# A nanobody against Prp

Our target is the ribosomal processing cysteine protease Prp from Bacillales.

Target sequence: MIKVIINRANDDGVVSFKVTGHANFADHGKDIVCSAVTAVTVGTVNAIDQLCKISAHKHCEAKSGYLFYSLPADVDEETKKKAQLLIEGMIVSLRSIELSYGKFITITEKNQEV

Starting nanobody, numbered sequentially along the chain: QVQLQESGGGLVQAGESLRLSCAASGGTFKILTQGWFRQAPGKEREFVASINGDDGERYAMDFVKGRFTISRDNSKNTLYLQMNSLKPEDTAVYYCAARVFSRTRRLIEMDYYWGQGTQVTVSS

The predicted pose of the binder on its target:
């Protein structure tokens, strides 16, 4: 089961997201979904780097079984809006994958309280 | 681009041992998980064993437990599969695979990579 956790601030802006799953290669159906989720999430991190000039490697962590991204707090409001739009596009794409492959992926959104 | 190259296959008798190697190369990358698959003629490719890049945790299928041992030499960036007590049903092409995190001109990539395979033939 691939698990996507979206963390939002009180203003509904995305603060971070995390993608976890098995490091096990044995599940053939999961390989297709894992590739789709990876393309969408990694692609969004790269888009934020290229279009918003927020370094992907500084704010992205990858380990066995997960990918984590957090949006830095020290960006101006215009840059924040652009990055938020890209991340919201990512979430829409992930929901589309979940609709088609709900046995292999779950998406949870959480609010972080101030 | 990450490249995986297997070696160490060959023809052996039942009960004998063989060690497969998989050398990884191709720039700067972090191996998240690495493992071995095999495919016998007319059958689907099947998972054999894997090892995590971060903590070295190992996983192997029951049909090889106690006979096959997966390991890594990080200084040589090489994965091994020690195969003991070989049986004719172990005859297959063995593939090395890796899930890799890498950077290319500031972009990040997270992909699966496969070797070309090495033949293992176990005669009775």
């Amino acid at each position: 089961m691939i698990k996507v956790i979206i963390n939002r601030a009180n203003d509904d802006g995305v603060v971070s997201f995390k993608v976890t799953g098995h490091a096990n290669f044995a599940d053939h159906g999961k390989d297709i979904v894992c590739s789709a989720v990876t393309a969408v999430t990694v692609g969004t991190v790269n888009a934020i780097d290229q279009l918003c000039k927020i370094s992907a490697h500084k704010h992205c962590e990858a380990k066995s079984g997960y990918l984590f991204y957090s949006l830095p707090a020290d960006v101006d409001e215009e840059t924040k809006k652009k990055a938020q739009l890209l991340i919201e596009g990512m979430i829409v794409s992930l929901r589309s994958i979940e609709l088609s492959y709900g046995k292999f992926i779950t998406i949870t959104e959480k609010n972080q309280e101030v | 681009q990450v490249q995986l190259q297997e070696s160490g296959g060959g023809l052996v008798q039942a009960g004998e041992s063989l060690r497969l190697s998989c050398a990884a190369s191709g720039g700067t990358f972090k191996i998240l998980t690495q493992g071995w698959f095999r495919q016998a003629p007319g059958k689907e490719r099947e998972f054999v064993a894997s090892i995590n890049g971060d903590d070295g945790e190992r996983y192997a299928m029951d049909f090889v437990k106690g006979r096959f041992t997966i390991s890594r030499d990080n200084s040589k960036n090489t994965l091994y599969l020690q195969m003991n007590s070989l049986k004719p049903e172990d005859t297959a092409v063995y593939y090395c695979a890796a899930r890799v995190f890498s950077r290319t001109r500031r972009l990040i990539e997270m992909d699966y990579y496969w070797g070309q395979g090495t033949q293992v033939t176990v005669s009775s």

The structures and binding effects that follow are all predicted, and none is an experimental measurement.

## CDR3 and the target's helices

We begin by changing the binder's aspartate 54 to threonine and isoleucine 108 to arginine. Computed binding goes down sharply. Asp54 only grazes the target, but Ile108 nestles among target Val42, Val45, Ala56 and Cys60. The variant cannot be placed reliably, plausibly because a charge suits that nonpolar pocket poorly. The starting nanobody remains the current lead.

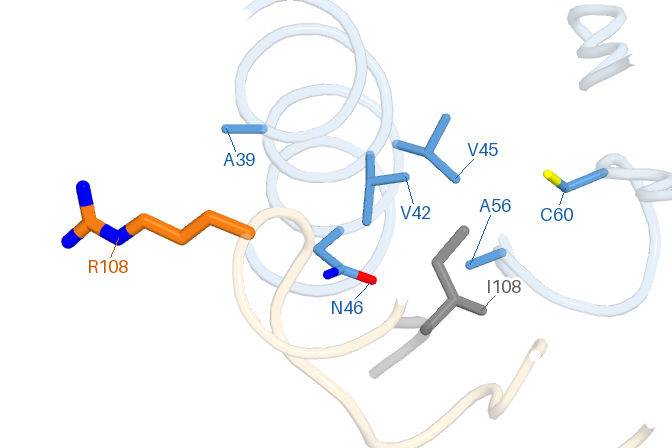
Isoleucine 108 to arginine, overlaid on the earlier pose near target Val42, Val45 and Cys60, with the old side chain gray, the new one orange and target residues blue. These views use one predicted model apiece and draw its polar contacts as dashes; the text follows the consensus of the predictions, so the two can differ.

Next, arginine 103 goes to phenylalanine and leucine 107 to tyrosine. This is a better predicted binder, and it becomes the current lead. Phe103 rests against target His57, as the arginine did, and a ring may be a better partner for that histidine. Tyr107 keeps the leucine's contact with target Asn46 but loses Gln50. We cannot separate the two contributions from this design.

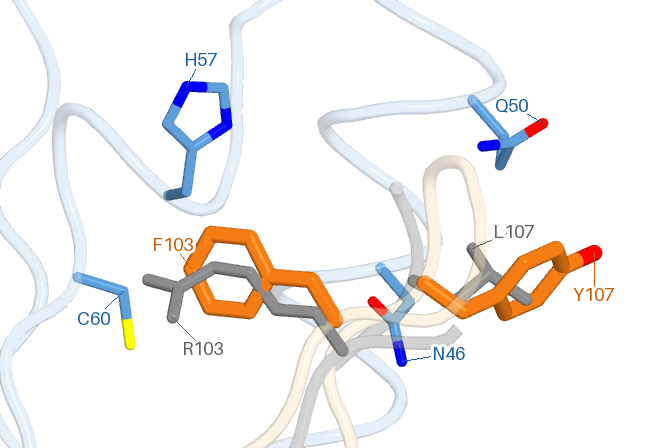
Arginine 103 to phenylalanine and leucine 107 to tyrosine, with target Asn46, Gln50 and His57.

Now we take arginine 99 to glycine, phenylalanine 103 to leucine and arginine 106 to isoleucine. The result is far inferior by the score. In the lead, Arg99 touches target Ala23 and Phe25 and hydrogen-bonds to Thr38, Phe103 meets His57, and the backbone of Arg106 bonds to Gln50. With no dependable model of the variant, we cannot tell which disturbance matters.

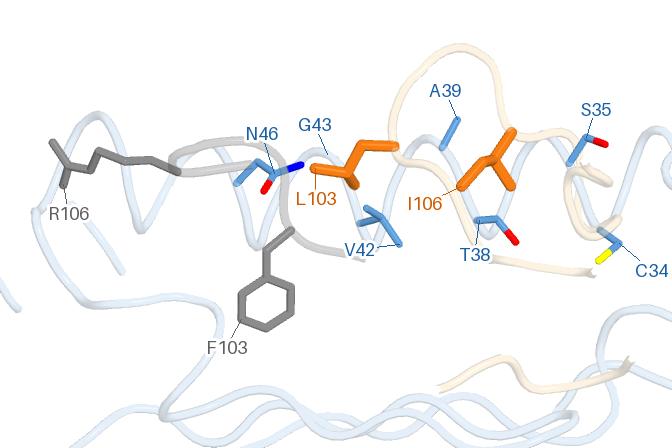
Phenylalanine 103 to leucine and arginine 106 to isoleucine, overlaid on the earlier pose with target Thr38, Val42 and Asn46.

## The surface from target Phe25 to Ser64

Changing leucine 32 to phenylalanine and arginine 99 to tyrosine is computed to be strongly unfavorable. Leu32 in CDR1 lies along the target strand at Ala62 and Lys63, and Arg99 sits by target Phe25. Two rigid rings may be hard to accommodate here, though the variant's placement is too uncertain to show it.

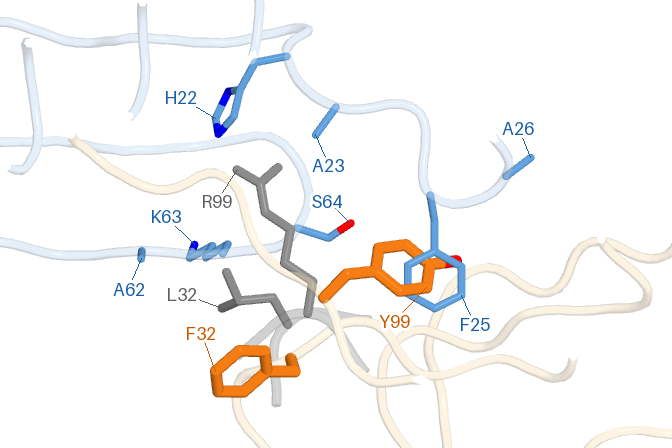
Leucine 32 to phenylalanine and arginine 99 to tyrosine, overlaid on the earlier pose with target Phe25, Ala62 and Lys63.

With leucine 32 to tyrosine and tyrosine 112 to asparagine, we expect a much weaker binder. Position 32 again grows beside the strand, while CDR3 gives up a ring that covers target Phe25, His28 and Gly29. Either could explain why no convincing complex emerges.

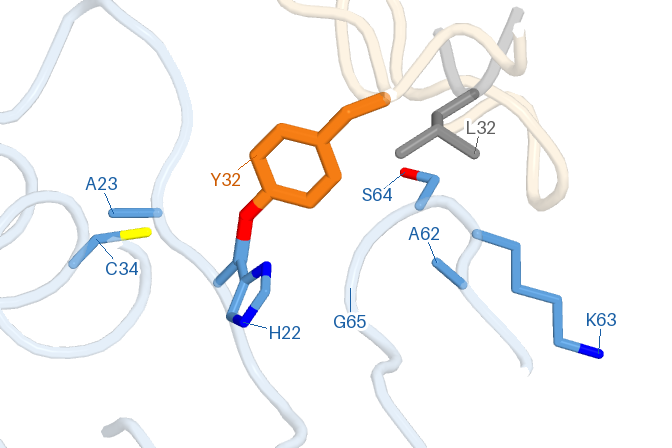
Leucine 32 to tyrosine, with target Ala62, Lys63 and Ser64.

The next design changes threonine 33 to arginine, arginine 106 to methionine and tyrosine 107 to arginine. Computed binding falls steeply, and the pose is unresolved. Little Thr33 touches target Phe25 and hydrogen-bonds to Ser64, a spot a long cation may not suit. The contacts of binder residues 106 and 107 with target Gln50 and Asn46 are also at risk.

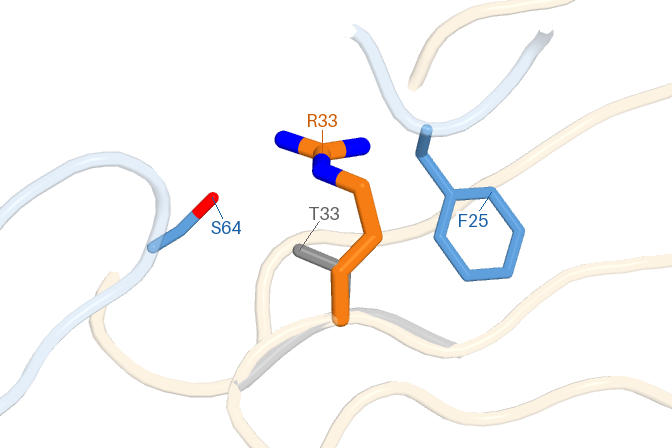
Threonine 33 to arginine, overlaid on the earlier pose with target Phe25 and Ser64.

Arginine 99 to valine, with phenylalanine 101 to isoleucine, gives a far poorer predicted binder. Valine cannot make the arginine's hydrogen bond to target Thr38, and isoleucine lacks the flat face that Phe101 lays on target Cys60 and Ala62. These are only possible causes, since the new contacts are uncertain.

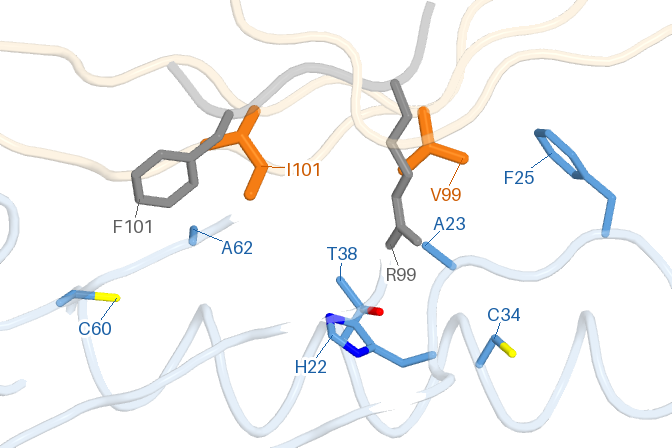
Arginine 99 to valine and phenylalanine 101 to isoleucine, with target Phe25, Thr38, Cys60 and Ala62.

We then change asparagine 52 to leucine and tyrosine 107 to serine, and the design is far inferior by the score. Asn52 in CDR2 hydrogen-bonds to target Ser64, which a leucine side chain cannot do. Serine offers target Asn46 much less surface than tyrosine. The model settles on no trustworthy arrangement.

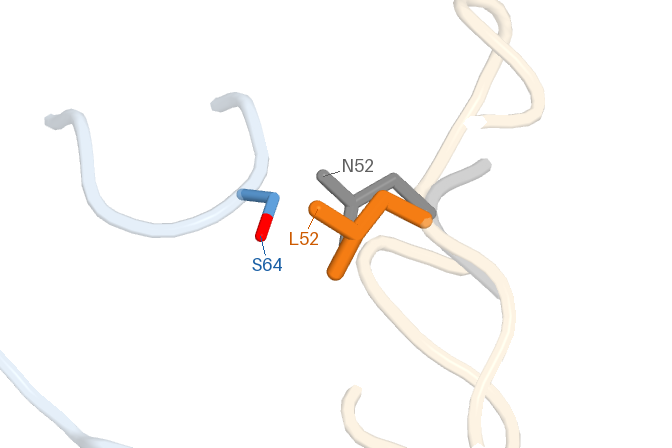
Asparagine 52 to leucine, overlaid on the earlier pose beside target Ser64.

Pairing leucine 32 to phenylalanine with alanine 98 to arginine sends computed binding far down. Ala98 only brushes target Phe25, and there may be no room there for arginine. A ring at 32, beside target Ala62 and Lys63, again comes with an unreliable pose, although it is never tested alone.

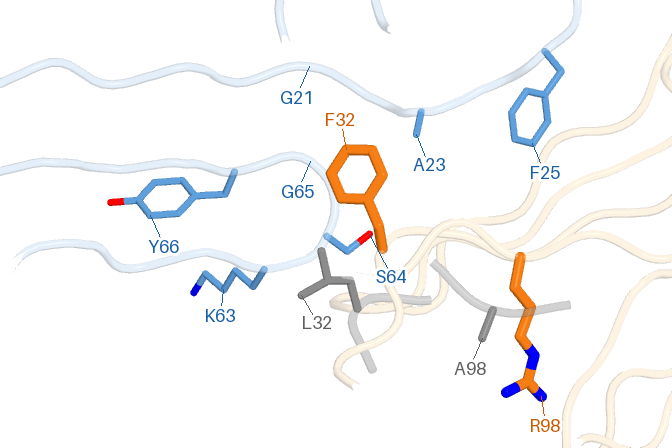
Leucine 32 to phenylalanine and alanine 98 to arginine, with target Phe25, Lys63 and Ser64.

Next come glycine 35 to leucine, phenylalanine 103 to tyrosine and tyrosine 112 to glycine. Together they are computed to be highly unfavorable, and the complex is ill defined. The hydroxyl at 103, by target His57, is a modest addition. Adding bulk at 35, on the edge of target Phe25, and stripping away the ring of Tyr112 seem likelier causes.

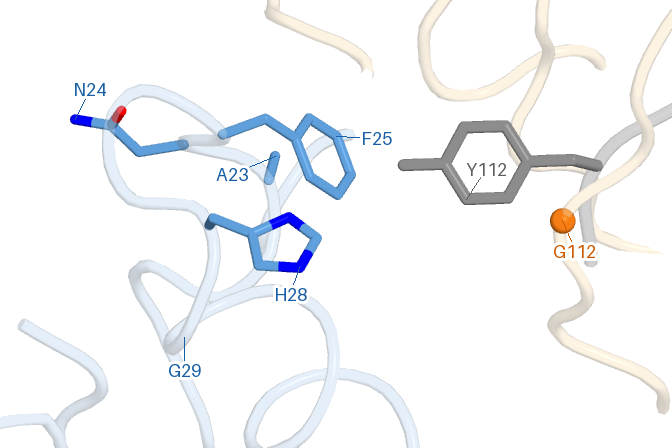
Tyrosine 112 to glycine, with target Phe25, His28 and Gly29.

## Target His57, Gln50 and Val42

Here we combine phenylalanine 103 to tyrosine with tyrosine 107 to leucine. Computed binding is essentially unchanged, so the lead stays. Tyr103 still meets target His57, and Leu107 reaches target Asn46 and Gln50, while the backbone bond from binder Arg106 to Gln50 disappears. Notice that this design differs from the start only at 103. That suggests an aromatic ring there accounts for the earlier gain.

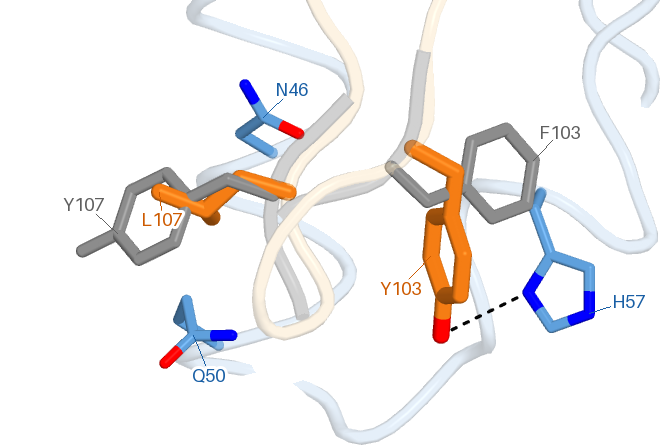
Tyrosine 107 to leucine and phenylalanine 103 to tyrosine, with target Asn46, Gln50 and His57.

Now consider leucine 32 to isoleucine, serine 50 to glycine and tyrosine 112 to phenylalanine. This is expected to be a much weaker binder. Binder Ser50 and Tyr112 both touch target Phe25, and Leu32 lies on the strand. The changes look mild, yet the variant has no credible pose, and the old contacts do not tell us why.

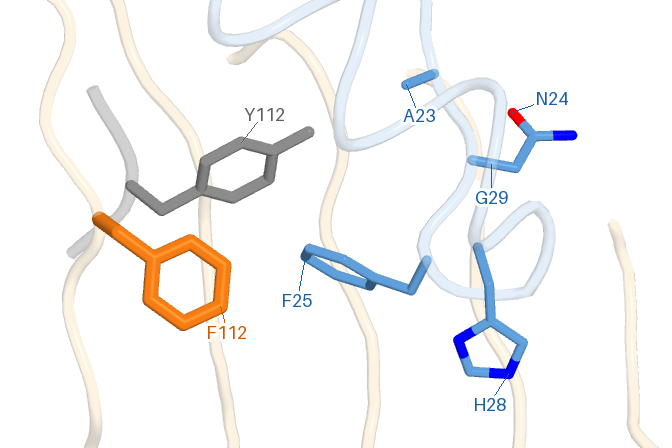
Tyrosine 112 to phenylalanine, with target Phe25, His28 and Gly29.

Arginine 106 to glycine, with methionine 110 to isoleucine, is superior by the score and becomes the current lead. Gly106 keeps the hydrogen bond to target Gln50, which needs only the backbone. Where methionine touches target Thr38 and Leu67, isoleucine touches Thr38 and Val42. A compact, branched side chain may fit this helix well, though either change could supply the gain.

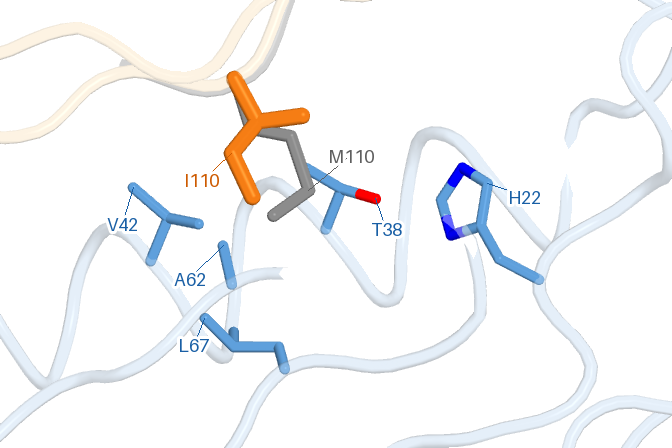
Methionine 110 to isoleucine, with target Thr38, Val42 and Leu67.

## Around target His22, Phe25 and Ser64

We move on to asparagine 52 to glutamate, phenylalanine 101 to methionine and tyrosine 112 to asparagine. Computed binding drops a long way. The nanobody shifts, and residue 52 leaves target Ser64 to skim Gly21 and His22. Met101 still reaches target Ala62, but Asn112 holds no consistent contact where tyrosine met Phe25 and His28. Binder Lys30 also loses its hydrogen bond to the backbone of Ala62, so the damage appears widespread.

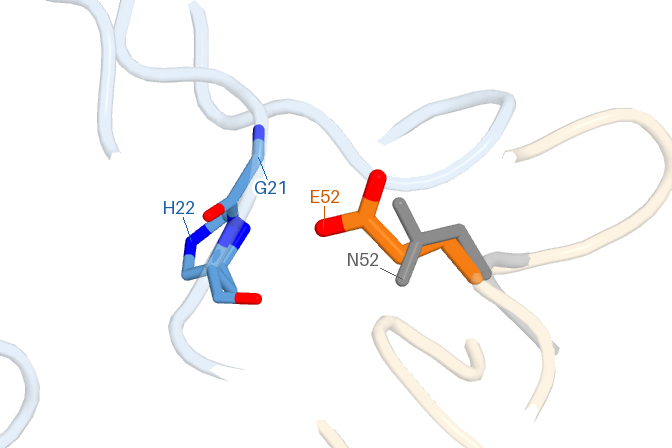
Asparagine 52 to glutamate, with the old binder overlaid on the new pose near target Gly21 and His22.

Changing arginine 99 to asparagine and isoleucine 110 to valine makes a much poorer predicted binder. In this lead, Arg99 hydrogen-bonds to target His22 and leans on Phe25, while Ile110 covers Thr38 and Val42. Both replacements are shorter and may fall short of those partners, but the placement is too doubtful to confirm it.

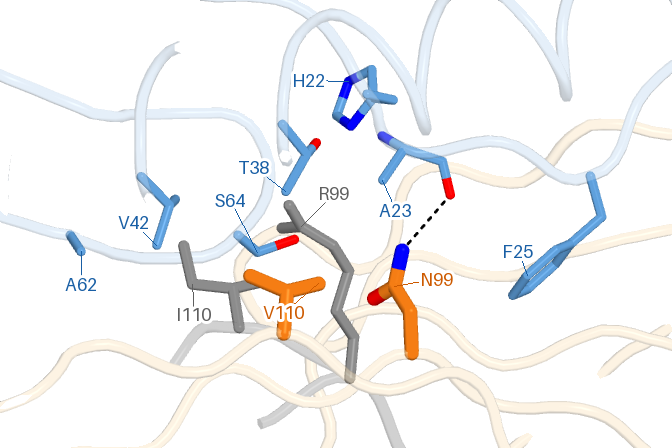
Arginine 99 to asparagine and isoleucine 110 to valine, with target His22, Phe25, Thr38 and Val42.

Glycine 35 to tyrosine, with phenylalanine 103 to glycine, is computed to be very unfavorable. Tyr35 does gain contact with target Phe25, but the pose moves. Binder Thr33 and Ser50 come off that ring, and Phe47 leaves target Ala26. Gly103, meanwhile, loses target His57. The new tyrosine seems to displace its neighbors just as CDR3 gives up a foothold.

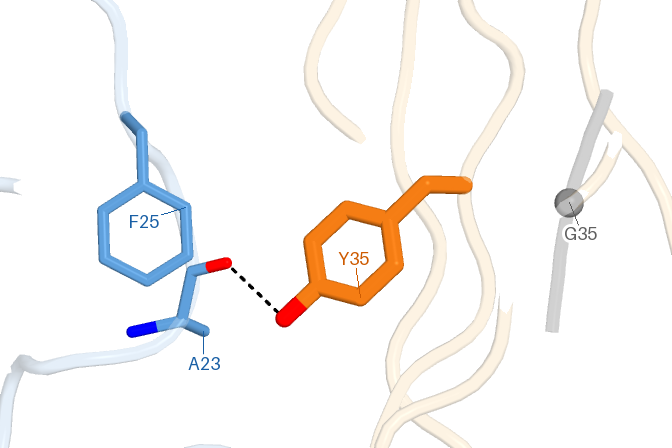
Glycine 35 to tyrosine, with target Ala23 and Phe25.

Now we change threonine 33 to glutamate, alanine 97 to serine and arginine 99 to glutamate. Computed binding goes up, and this becomes the current lead. Glu33 keeps contact with target Phe25 and adds a hydrogen bond to Ser64, which the previous lead's threonine does not make. Glu99 stays against Phe25 but gives up His22, and Ser97 has only a glancing contact with Phe25. So arginine is not essential at 99. The added negative charge may suit a surface bearing target Lys63, although no change is isolated.

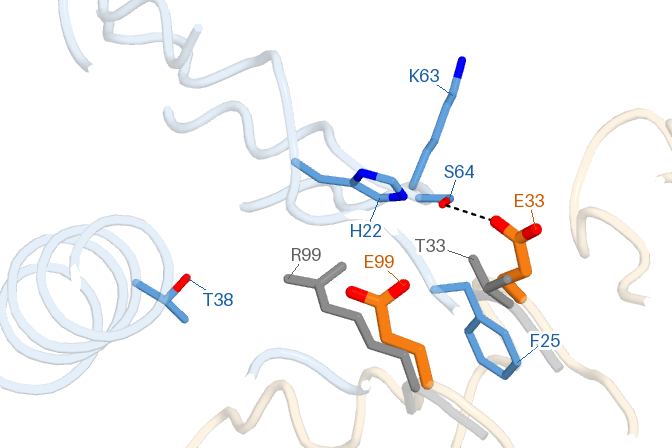
Arginine 99 to glutamate and threonine 33 to glutamate, with target His22, Phe25, Lys63 and Ser64.

With glutamate 33 to tyrosine, glutamine 34 to tryptophan and isoleucine 108 to asparagine, the design is far inferior by the score. Tyr33 touches target Phe25 and Ser64 but loses the hydrogen bond, and Trp34 stays as peripheral as the glutamine. Asn108 adds a hydrogen bond to target Asn46 and touches His57, yet abandons Val42, Val45, Ala56 and Cys60. New polar contacts probably cannot make up for vacating that pocket.

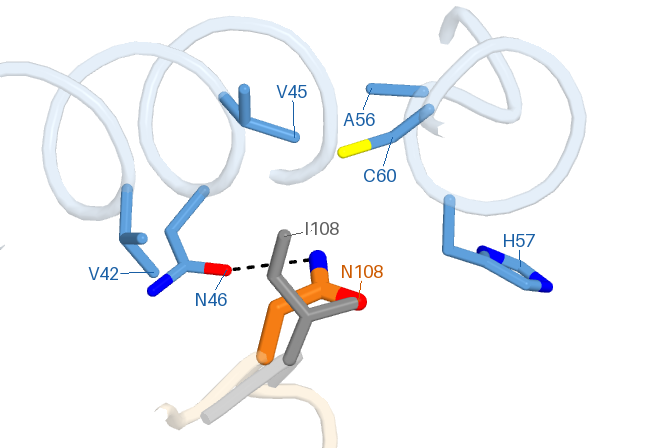
Isoleucine 108 to asparagine, with target Val42, Val45, Asn46, Ala56 and Cys60.

## What Prp asks of a binder

The best design carries Glu33, Ser97, Glu99, Phe103, Gly106, Tyr107 and Ile110. It is a far better predicted binder than the start, with an interface modeled at moderate confidence.

Final sequence: QVQLQESGGGLVQAGESLRLSCAASGGTFKILEQGWFRQAPGKEREFVASINGDDGERYAMDFVKGRFTISRDNSKNTLYLQMNSLKPEDTAVYYCSAEVFSFTRGYIEIDYYWGQGTQVTVSS

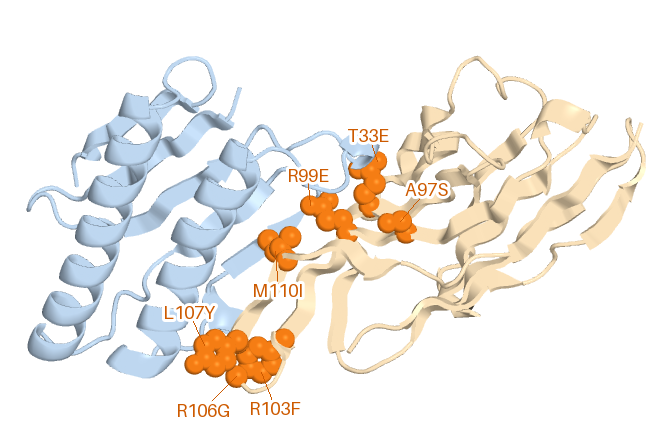
The final complex, with the target pale blue, the binder pale orange and side chains that differ from the start as orange spheres.

The predictions favor nonpolar side chains against the target's helices, with binder Ile108 filling the pocket of Val42, Val45, Ala56 and Cys60, and Ile110 beside Val42. They favor an aromatic ring at 103 against target His57. Tyrosine or leucine serves at 107, and glycine suffices at 106, where the backbone bonds to target Gln50.

Target Phe25 is the other hub, surrounded by binder Phe37, Phe47, Ser50, Glu33, Glu99 and Tyr112. Along the target's Ala62 to Ser64 stretch, the favored design keeps Lys30, Leu32 and Phe101, with Glu33 accepting a hydrogen bond from Ser64.

The predictions argue against polar or charged residues at 108, rings at 32, bulk at 35 and replacing Tyr112. Each of these appears only alongside other changes, so treat them as cautions drawn from combinations.